The target was the AlpA family phage regulatory protein from Pseudomonadota.

Target sequence: MQTAPQSSEQSNSPPIPIKALRIKDVLEKTGLSRTHTYRLIERGDHPKPIQLSERVFLWDEADIDEWLIAKFKEAR

Starting nanobody binder, numbered sequentially along its chain: QVQLVESGGGLVQAGGSLRLSCAASGFTFPPFSEYWYRQAPGKEREWVAAILLRAGKLRYADSVKGRFTISRDNAKNTVYLQMNSLKPEDTAVYYCNVVTYSRTGVIYEYWGQGTQVTVSA

Modelled complex:
């Protein structure tokens, strides 16, 4: 936080830009089926979406990326 | 410059405990996930534990569940591996591994140099 003088605050960019994904985008990125994905979500083994409305669910791409990276690293 | 410095390894008798530390510095982008790996002589490196910082989840290999605990001190930017009930088969070089996520979505991975853990019968 308190490193360089205030000049770094001006050049300080926001964190990772949020990129919202719909289920189609999630499946394309992870390579999993829709059914398997929802099964993992139910078990707490996959990032949960936010729900904007009754039928609209969004995932943060960074959460999907964190999860996917961890899966590959755990398998080596 | 990103630096990961492991410490806390050593020689310990079976049943003993050790705490490994991985002090991190120089990140431009915050850590995304953090891992411990180990490599025994003549074996492939294997995953031991993970902390997923965005999800707030801790994960462990089956061989260490209930005995090892990964944790993080945010103020010190340091990751720990508390190893209890150590067994001879835990003997290995332990490596800290940190993944960061850039503003442009690029994944960067950093490794420490490792710290030796030797568990005698």
């Amino acid at each position: 936080m308190q490193t360089a003088p205030q000049s770094s605050e001006q050049s300080n960019s926001p964190p990772i830009p949020i990129k919202a994904l719909r289920i189609k985008d999630v499946l394309e990125k992870t390579g999993l089926s829709r059914t398997h994905t929802y099964r993992l979500i139910e078990r707490g083994d996959h990032p949960k979406p936010i729900q904007l409305s009754e039928r609209v669910f969004l995932w943060d791409e960074a959460d999907i990326d964190e999860w996917l990276i961890a899966k590959f690293k755990e398998a080596r | 410059q990103v630096q990961l410095v492991e410490s806390g390894g050593g020689l310990v008798q079976a049943g003993g405990s050790l705490r490994l530390s991985c002090a991190a510095s120089g990140f431009t982008f915050p850590p995304f996930s953090e891992y411990w790996y180990r490599q025994a002589p003549g074996k492939e490196r294997e995953w031991v534990a993970a902390i997923l910082l965005r999800a707030g989840k801790l994960r462990y290999a089956d061989s260490v569940k209930g005995r090892f605990t990964i944790s993080r001190d945010n103020a010190k930017n340091t990751v720990y591996l508390q190893m209890n009930s150590l067994k001879p088969e835990d003997t290995a070089v332990y490596y800290c591994n940190v993944v960061t996520y850039s503003r442009t979505g690029v994944i960067y991975e950093y490794w420490g140099q490792g710290t030796q853990v030797t568990v005698s019968a």

All structures were computed models of the binder with its target, so every binding outcome was a prediction rather than a measurement.

## Variant 1: position 97

Aspartate in place of the binder's Asn97, in CDR3, was predicted to be neutral. A hydrogen bond to target Lys73 became a salt bridge, and the binder shifted. Binder Glu109 already paired with that lysine, which may have left little for another negative charge to add. The starting design remained the parent sequence, on which the next variant was built.

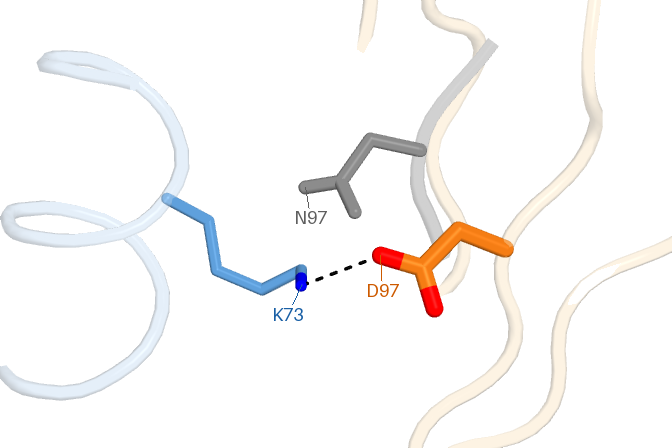
Aspartate in place of Asn97 beside target Lys73, with the old side chain gray, the new one orange and target residues blue. Here and below, any dashes link polar atoms that lie close in one sampled model; the text follows the consensus of the predictions, so the two can differ.

## Variant 2: positions 30 and 32

With glutamate in place of Pro30 and leucine in place of Phe32, both in CDR1, computed binding went up. Glu30 rested against target Ile16, whereas proline had made no lasting contact. Phe32 had touched target Ile16, Ala62, Asp65, Glu66 and Ile69, of which leucine kept only Glu66. The smaller side chain may have fitted more easily against this helix, although neither swap was tested alone. Both were carried into the new parent sequence.

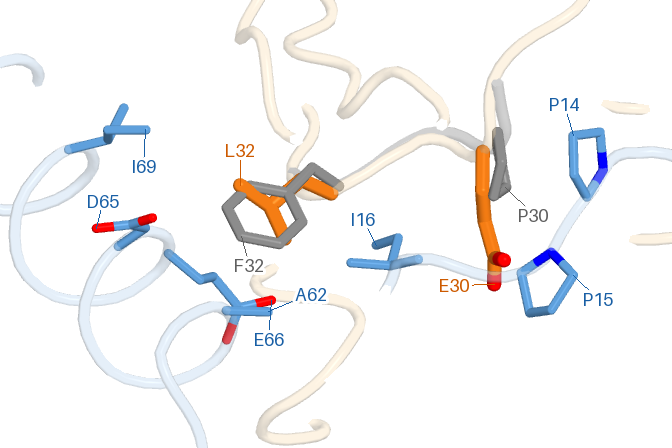
Glutamate in place of Pro30 and leucine in place of Phe32 near target Ile16, Ala62, Asp65, Glu66 and Ile69, with the old binder overlaid on the new pose.

## Variant 3: position 103

Tryptophan in place of Arg103 in CDR3 left computed binding about level and was not kept. Either side chain lay against target Pro14, suggesting that this loop contact needed no positive charge. Elsewhere, binder Val99 lost touch with target Lys73.

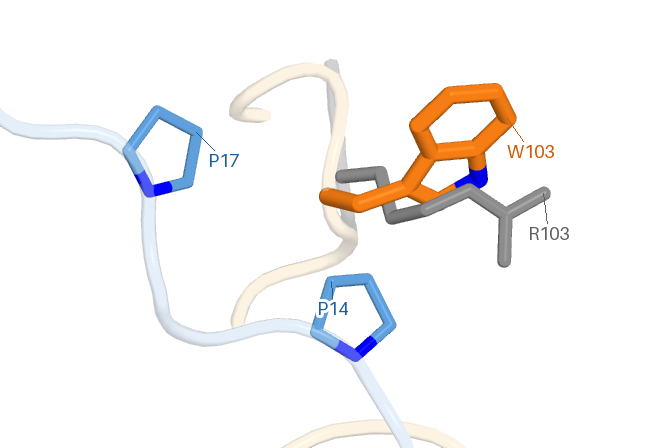
Tryptophan in place of Arg103 near target Pro14 and Pro17.

## Variant 4: positions 28 and 55

Tyrosine in place of Thr28 in CDR1 and serine in place of Ala55 in CDR2 were together predicted to be harmless. Residue 28 only grazed the target around Ser13 and Pro14, before and after. Ser55 kept the backbone hydrogen bond to target Glu66 and also bonded to it through its hydroxyl, but binder Glu30, Val99 and Arg103 lost contacts. The parent sequence stayed as it was.

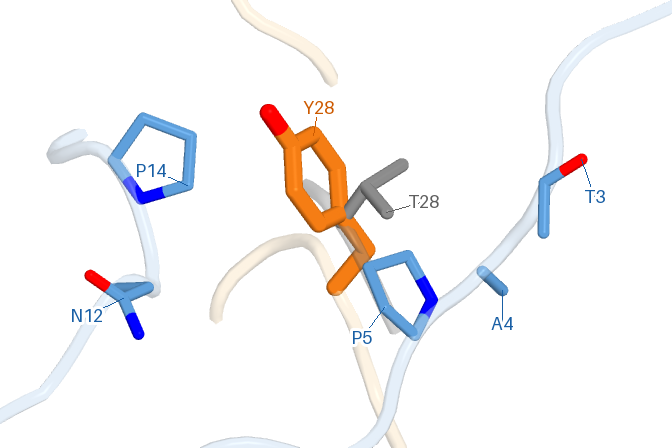
Tyrosine in place of Thr28 near target Pro5, Asn12 and Pro14.

## Variant 5: positions 54 and 55

Tyrosine in place of Arg54 and histidine in place of Ala55, both in CDR2, were predicted to weaken binding greatly. Arg54 had formed salt bridges with target Asp60 and Asp63. Tyr54 instead hydrogen-bonded to Asp60, while His55 bonded to Asp63 and touched target Pro47. These bonds probably could not replace charge pairing on so acidic a patch, though bulk at position 55 may also have mattered. The swaps were dropped.

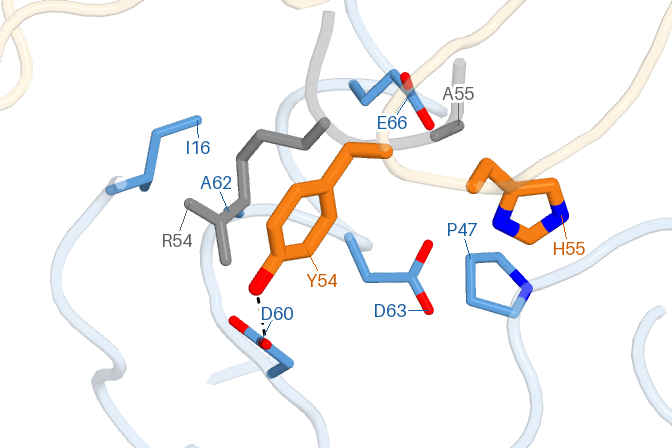
Tyrosine in place of Arg54 and histidine in place of Ala55 near target Pro47, Asp60, Asp63 and Glu66.

## Variant 6: position 33

With tyrosine in place of Ser33 in CDR1, the nanobody was far less likely to bind, by the model. Serine had only brushed target Glu66, whereas tyrosine reached target Ala70 and hydrogen-bonded to Glu74. However, the binder moved, and its Leu32, Tyr35 and Tyr37 lost interactions with target Glu66, Ala70 and the Lys73 backbone, respectively. The large ring apparently gained its contacts at its neighbors' expense, and it was not kept.

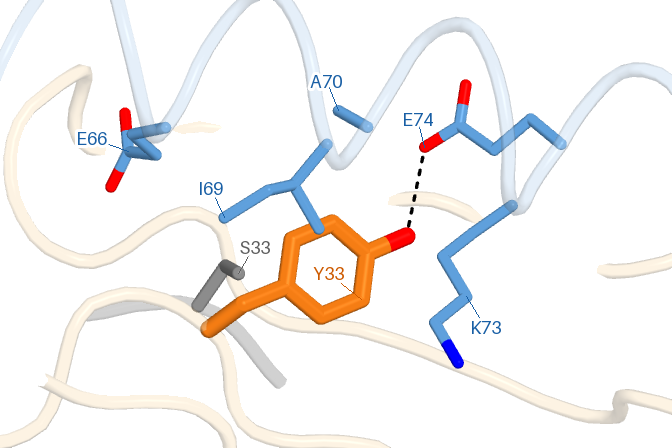
Tyrosine in place of Ser33 near target Glu66, Ala70, Lys73 and Glu74.

## Variant 7: positions 32 and 35

Tyrosine in place of Leu32 and isoleucine in place of Tyr35, both in CDR1, were predicted to be highly deleterious. In the parent sequence, Leu32 met target Glu66, and Tyr35 lay against target Ala70 and Lys73. The variant could not be placed reliably on the target, so no new contacts were available to explain the loss. It was discarded.

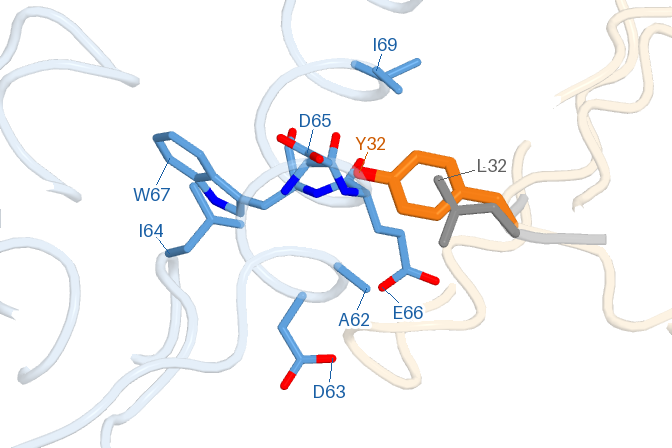
Tyrosine in place of Leu32 near target Ala62, Asp65, Glu66 and Ile69, with the variant overlaid on the earlier design's pose.

## Variant 8: positions 53 and 57

Phenylalanine in place of Leu53 and proline in place of Lys57, both in CDR2, sent computed binding sharply down. Residue 53 kept its backbone hydrogen bond to target Glu66, but Pro57 lost the lysine's bond to the backbone of target Gly44. The binder shifted and picked up other contacts through Ala55 and Arg103. Proline lacks a hydrogen bond donor and may also have distorted the loop, but its effect was not isolated. Neither swap was retained.

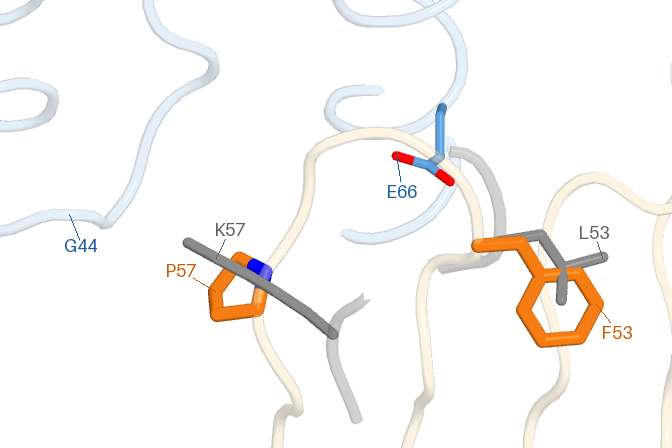
Phenylalanine in place of Leu53 and proline in place of Lys57 near target Gly44 and Glu66.

## Variant 9: positions 28 and 55

Tryptophan in place of Thr28 and tyrosine in place of Ala55 were predicted to be very harmful. Trp28 stayed at the fringe of the interface. Tyr55 kept the backbone bond to target Glu66, added hydrogen bonds to the target backbone from Gly44 to His46, and pressed against His46, Pro47 and Trp67. These gains did not explain the outcome, although variants 4 and 5 were also consistent with position 55 needing a small residue. The parent sequence was unchanged.

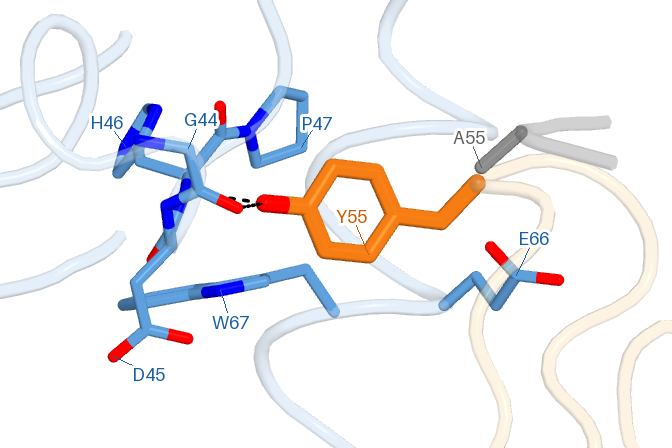
Tyrosine in place of Ala55 near target Gly44, Asp45, His46, Pro47, Glu66 and Trp67.

## Variant 10: position 26

Tyrosine in place of Gly26 in CDR1 was predicted to be neutral and was not adopted. Neither residue held a stable contact with the target. As the binder shifted, its Leu32 and Ile107 reached target Asp65 and its Arg54 settled against target Asp63, while its Tyr35 left target Ala70.

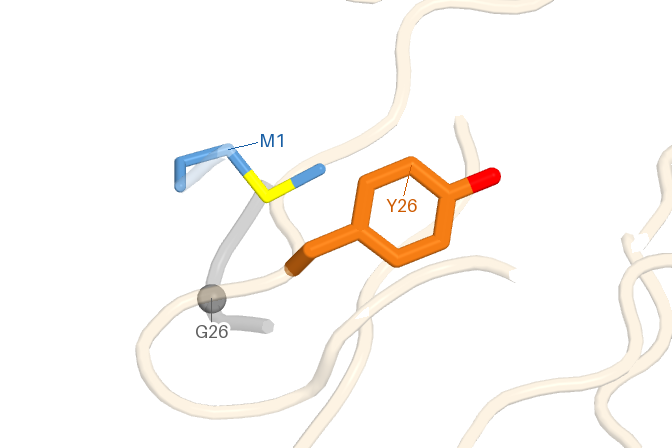
Tyrosine in place of Gly26, shown with target Met1 and with the old binder overlaid on the new pose.

## Variant 11: position 32

Tyrosine in place of Leu32, this time alone, was predicted to weaken binding and was rejected. Where leucine had touched only target Glu66, tyrosine recovered the original phenylalanine's contacts and hydrogen-bonded to the backbone of target Ala62 and Glu66. Binder Glu30, however, lost target Ile16. An aromatic ring may have crowded this site despite touching more of it. The larger drop in variant 7 suggested that replacing Tyr35 had carried a further cost.

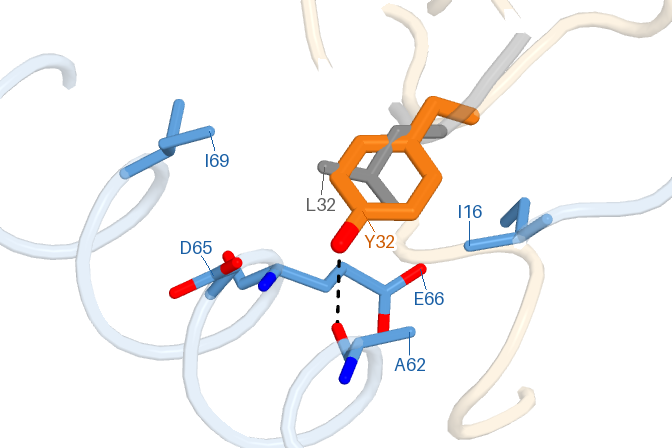
Tyrosine in place of Leu32 near target Ile16, Ala62, Asp65, Glu66 and Ile69.

## Variant 12: position 101

Arginine in place of Tyr101 in CDR3 was predicted to strengthen binding. Tyrosine had touched target Ile16, Ala62 and Asp65 and hydrogen-bonded to Asp65. Arginine stayed against Ala62 and Asp65 and formed salt bridges with target Glu61 and Asp65. Its long, positively charged side chain probably suited these acids, which lie about a helical turn apart. The binder shifted, its Glu30 and Val99 lost contacts, and its Arg103 moved from target Pro14 to Ile16. This variant became the parent sequence.

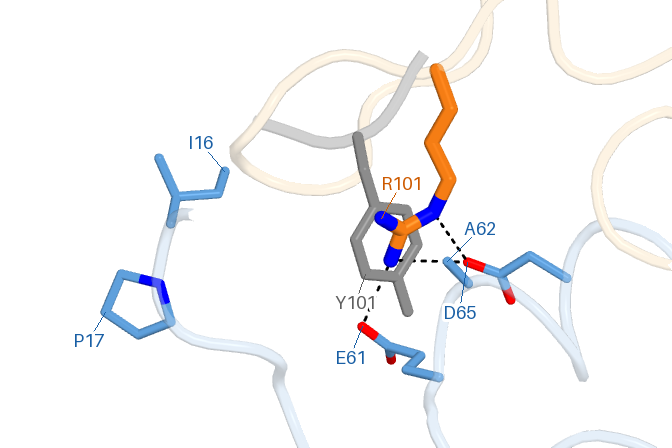
Arginine in place of Tyr101 near target Ile16, Glu61, Ala62 and Asp65.

## Variant 13: positions 31 and 52

With isoleucine in place of both Pro31 in CDR1 and Leu52 in CDR2, the nanobody was about as likely to bind as before, by the model. Residue 31 made no lasting target contact in either form. Ile52 met target Glu66 and Ala70 as leucine had, in keeping with their similar size and nonpolar character. Binder Tyr35 and Arg103 lost contacts, and neither swap was carried forward.

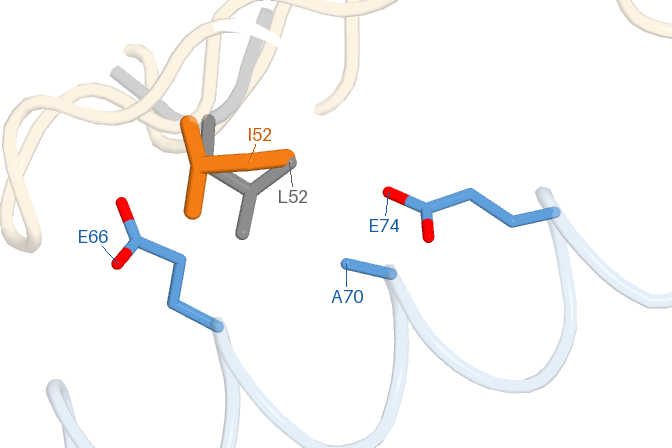
Isoleucine in place of Leu52 near target Glu66, Ala70 and Glu74.

## Variant 14: positions 29 and 31

Glycine in place of Phe29 and isoleucine in place of Pro31, both in CDR1, were predicted to be harmless. The phenylalanine's contact with target Pro5 disappeared, glycine merely skimmed target Ile16, and residue 31 again had no stable partner. A shift brought binder Leu32 and Ile107 onto target Asp65 and binder Arg103 onto target Pro17, perhaps offsetting the loss. The parent sequence was retained.

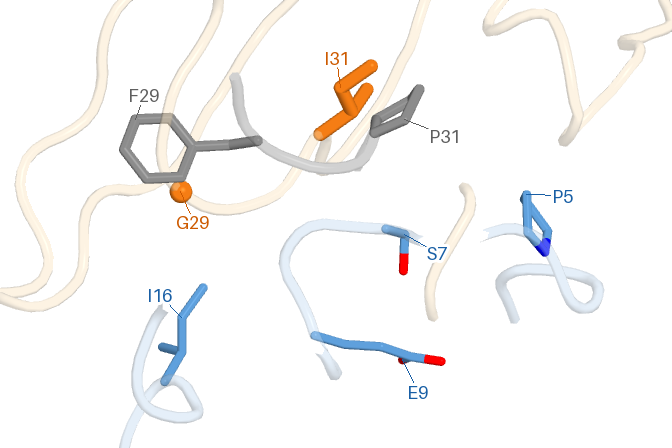
Glycine in place of Phe29 and isoleucine in place of Pro31, shown with target Pro5, Ser7, Glu9 and Ile16.

## Variant 15: positions 34 and 52

Methionine in place of Glu34 in CDR1 and histidine in place of Leu52 in CDR2 were predicted to be beneficial. Residue 34 had no persistent target contact before or after. His52 preserved leucine's contacts with target Glu66 and Ala70, and its polar ring added a hydrogen bond to target Glu74.

The binder also shifted. Its Phe27 backbone bonded to target Ser13, its Phe29 met target Pro15 and Ile16, and its Arg59 no longer sat near the like charge of target Lys71. In exchange, binder Tyr35 left target Ala70, and binder Tyr37 lost its bond to the target backbone at Lys73. The new bonds and reduced repulsion plausibly helped, but neither swap could be credited alone. Both entered the parent sequence.

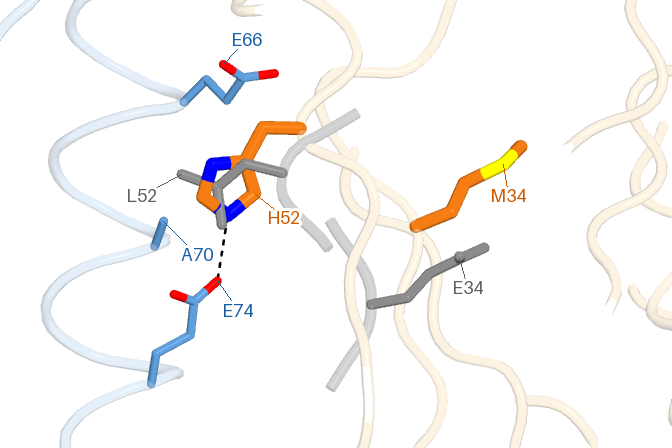
Histidine in place of Leu52 and methionine in place of Glu34, shown with target Glu66, Ala70 and Glu74.

## Variant 16: positions 32 and 35

With proline in place of Leu32 and arginine in place of Tyr35, computed binding went down steeply. By then Leu32 touched target Ile16, Ala62, Asp65 and Glu66, while Tyr35 lay against target Lys73 and Glu74 and hydrogen-bonded to the latter. No dependable arrangement of the new complex emerged. Proline may have strained CDR1, or arginine may have been repelled by Lys73. The variant was discarded.

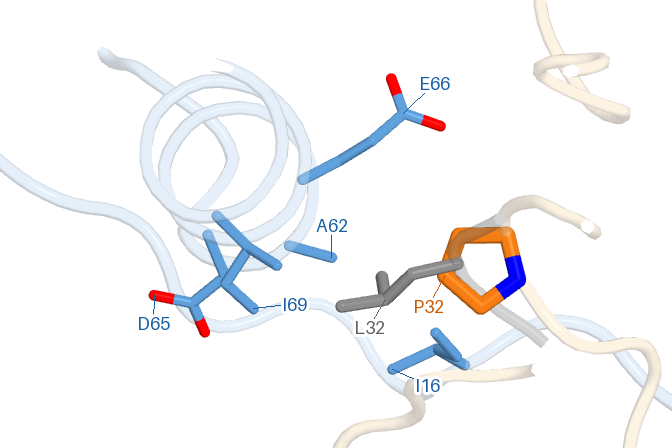
Proline in place of Leu32 near target Ile16, Ala62, Asp65 and Glu66, with the variant overlaid on the earlier design's pose.

## Variant 17: positions 54 and 107

Alanine in place of Arg54 in CDR2 and leucine in place of Ile107 in CDR3 were predicted to be strongly deleterious and were not kept. Ala54 retained the backbone bond to target Glu66 but lost the salt bridges to Asp60 and Asp63. Leu107 kept target Ile69 but lost Asp65, and the binder shifted, giving up contacts through Phe27 and Phe29. As in variant 5, the missing charge was a likely cause, though Arg54 was never replaced alone.

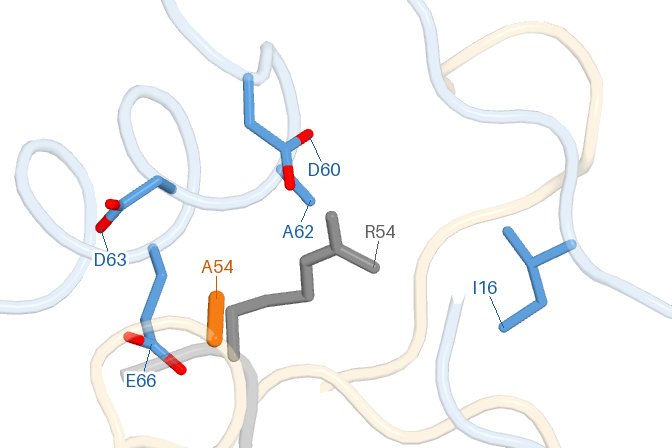
Alanine in place of Arg54 near target Asp60, Ala62, Asp63 and Glu66.

## Variant 18: positions 52 and 101

Leucine in place of His52 and tyrosine in place of Arg101, which restored the starting residues there, were predicted to be harmful. Leu52 could not hydrogen-bond to target Glu74, and Tyr101 traded the salt bridges with target Glu61 and Asp65 for a hydrogen bond to Asp65. Binder Tyr35 also lost Glu74, and binder Arg59 again approached target Lys71. The outcome agreed with variants 12 and 15 without separating the swaps, and the parent sequence stood.

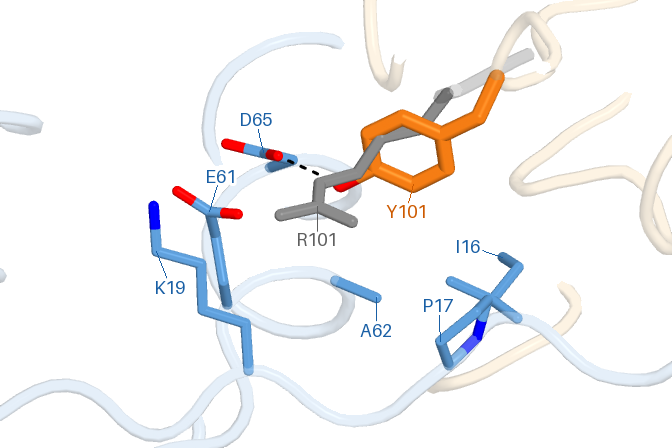
Tyrosine in place of Arg101 near target Ile16, Glu61, Ala62 and Asp65.

## Final design

Variant 15 was the best overall. It carried Glu30, Leu32, Met34, His52 and Arg101, had a confidently modelled interface, and was predicted to be far more likely to bind than the starting design.

Final sequence: QVQLVESGGGLVQAGGSLRLSCAASGFTFEPLSMYWYRQAPGKEREWVAAIHLRAGKLRYADSVKGRFTISRDNAKNTVYLQMNSLKPEDTAVYYCNVVTRSRTGVIYEYWGQGTQVTVSA

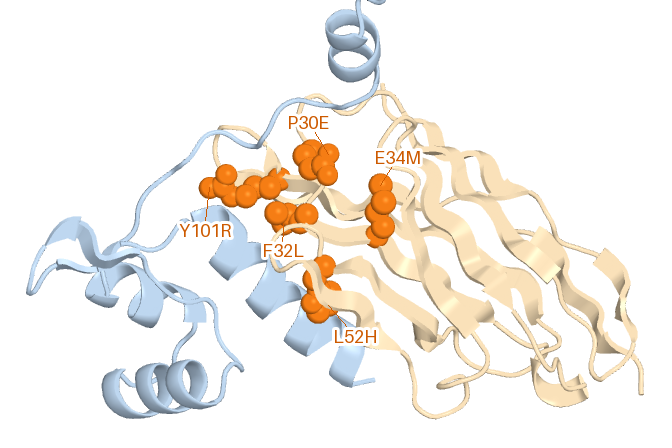
The whole final complex, with the target pale blue, the binder pale orange and side chains that differ from the start shown as orange spheres.

## What the predictions favored

The predictions favored positive charge facing the target's acidic stretch, with binder Arg54 against Asp60 and Asp63 and binder Arg101 against Glu61 and Asp65. Arg101 was the only gain traced to a single swap. Farther along the helix, polar partners were favored: binder Tyr35, Trp47, His52 and Arg59 engaged target Glu74, while binder Tyr37, Asn97 and Glu109 engaged target Lys73. Between these patches, the backbone of binder residues 53 to 55 held target Glu66, and the medium-sized, nonpolar Leu32, Val99 and Ile107 of the binder lay along the helix. At the edges, binder Phe29 covered the target's proline-rich loop, and binder Lys57 bonded to target Gly44.

The predictions disfavored tyrosine at binder positions 32 and 33. Less directly, paired swaps argued against large rings at position 55, proline at 32 or 57, and removal of Tyr35 or Arg54. The swaps tried at peripheral positions 26, 28, 31 and 103 brought no gain. Overall, computed binding benefited from matched charges and hydrogen bonds around a compact center, whereas bulky additions there often lowered it even while adding contacts.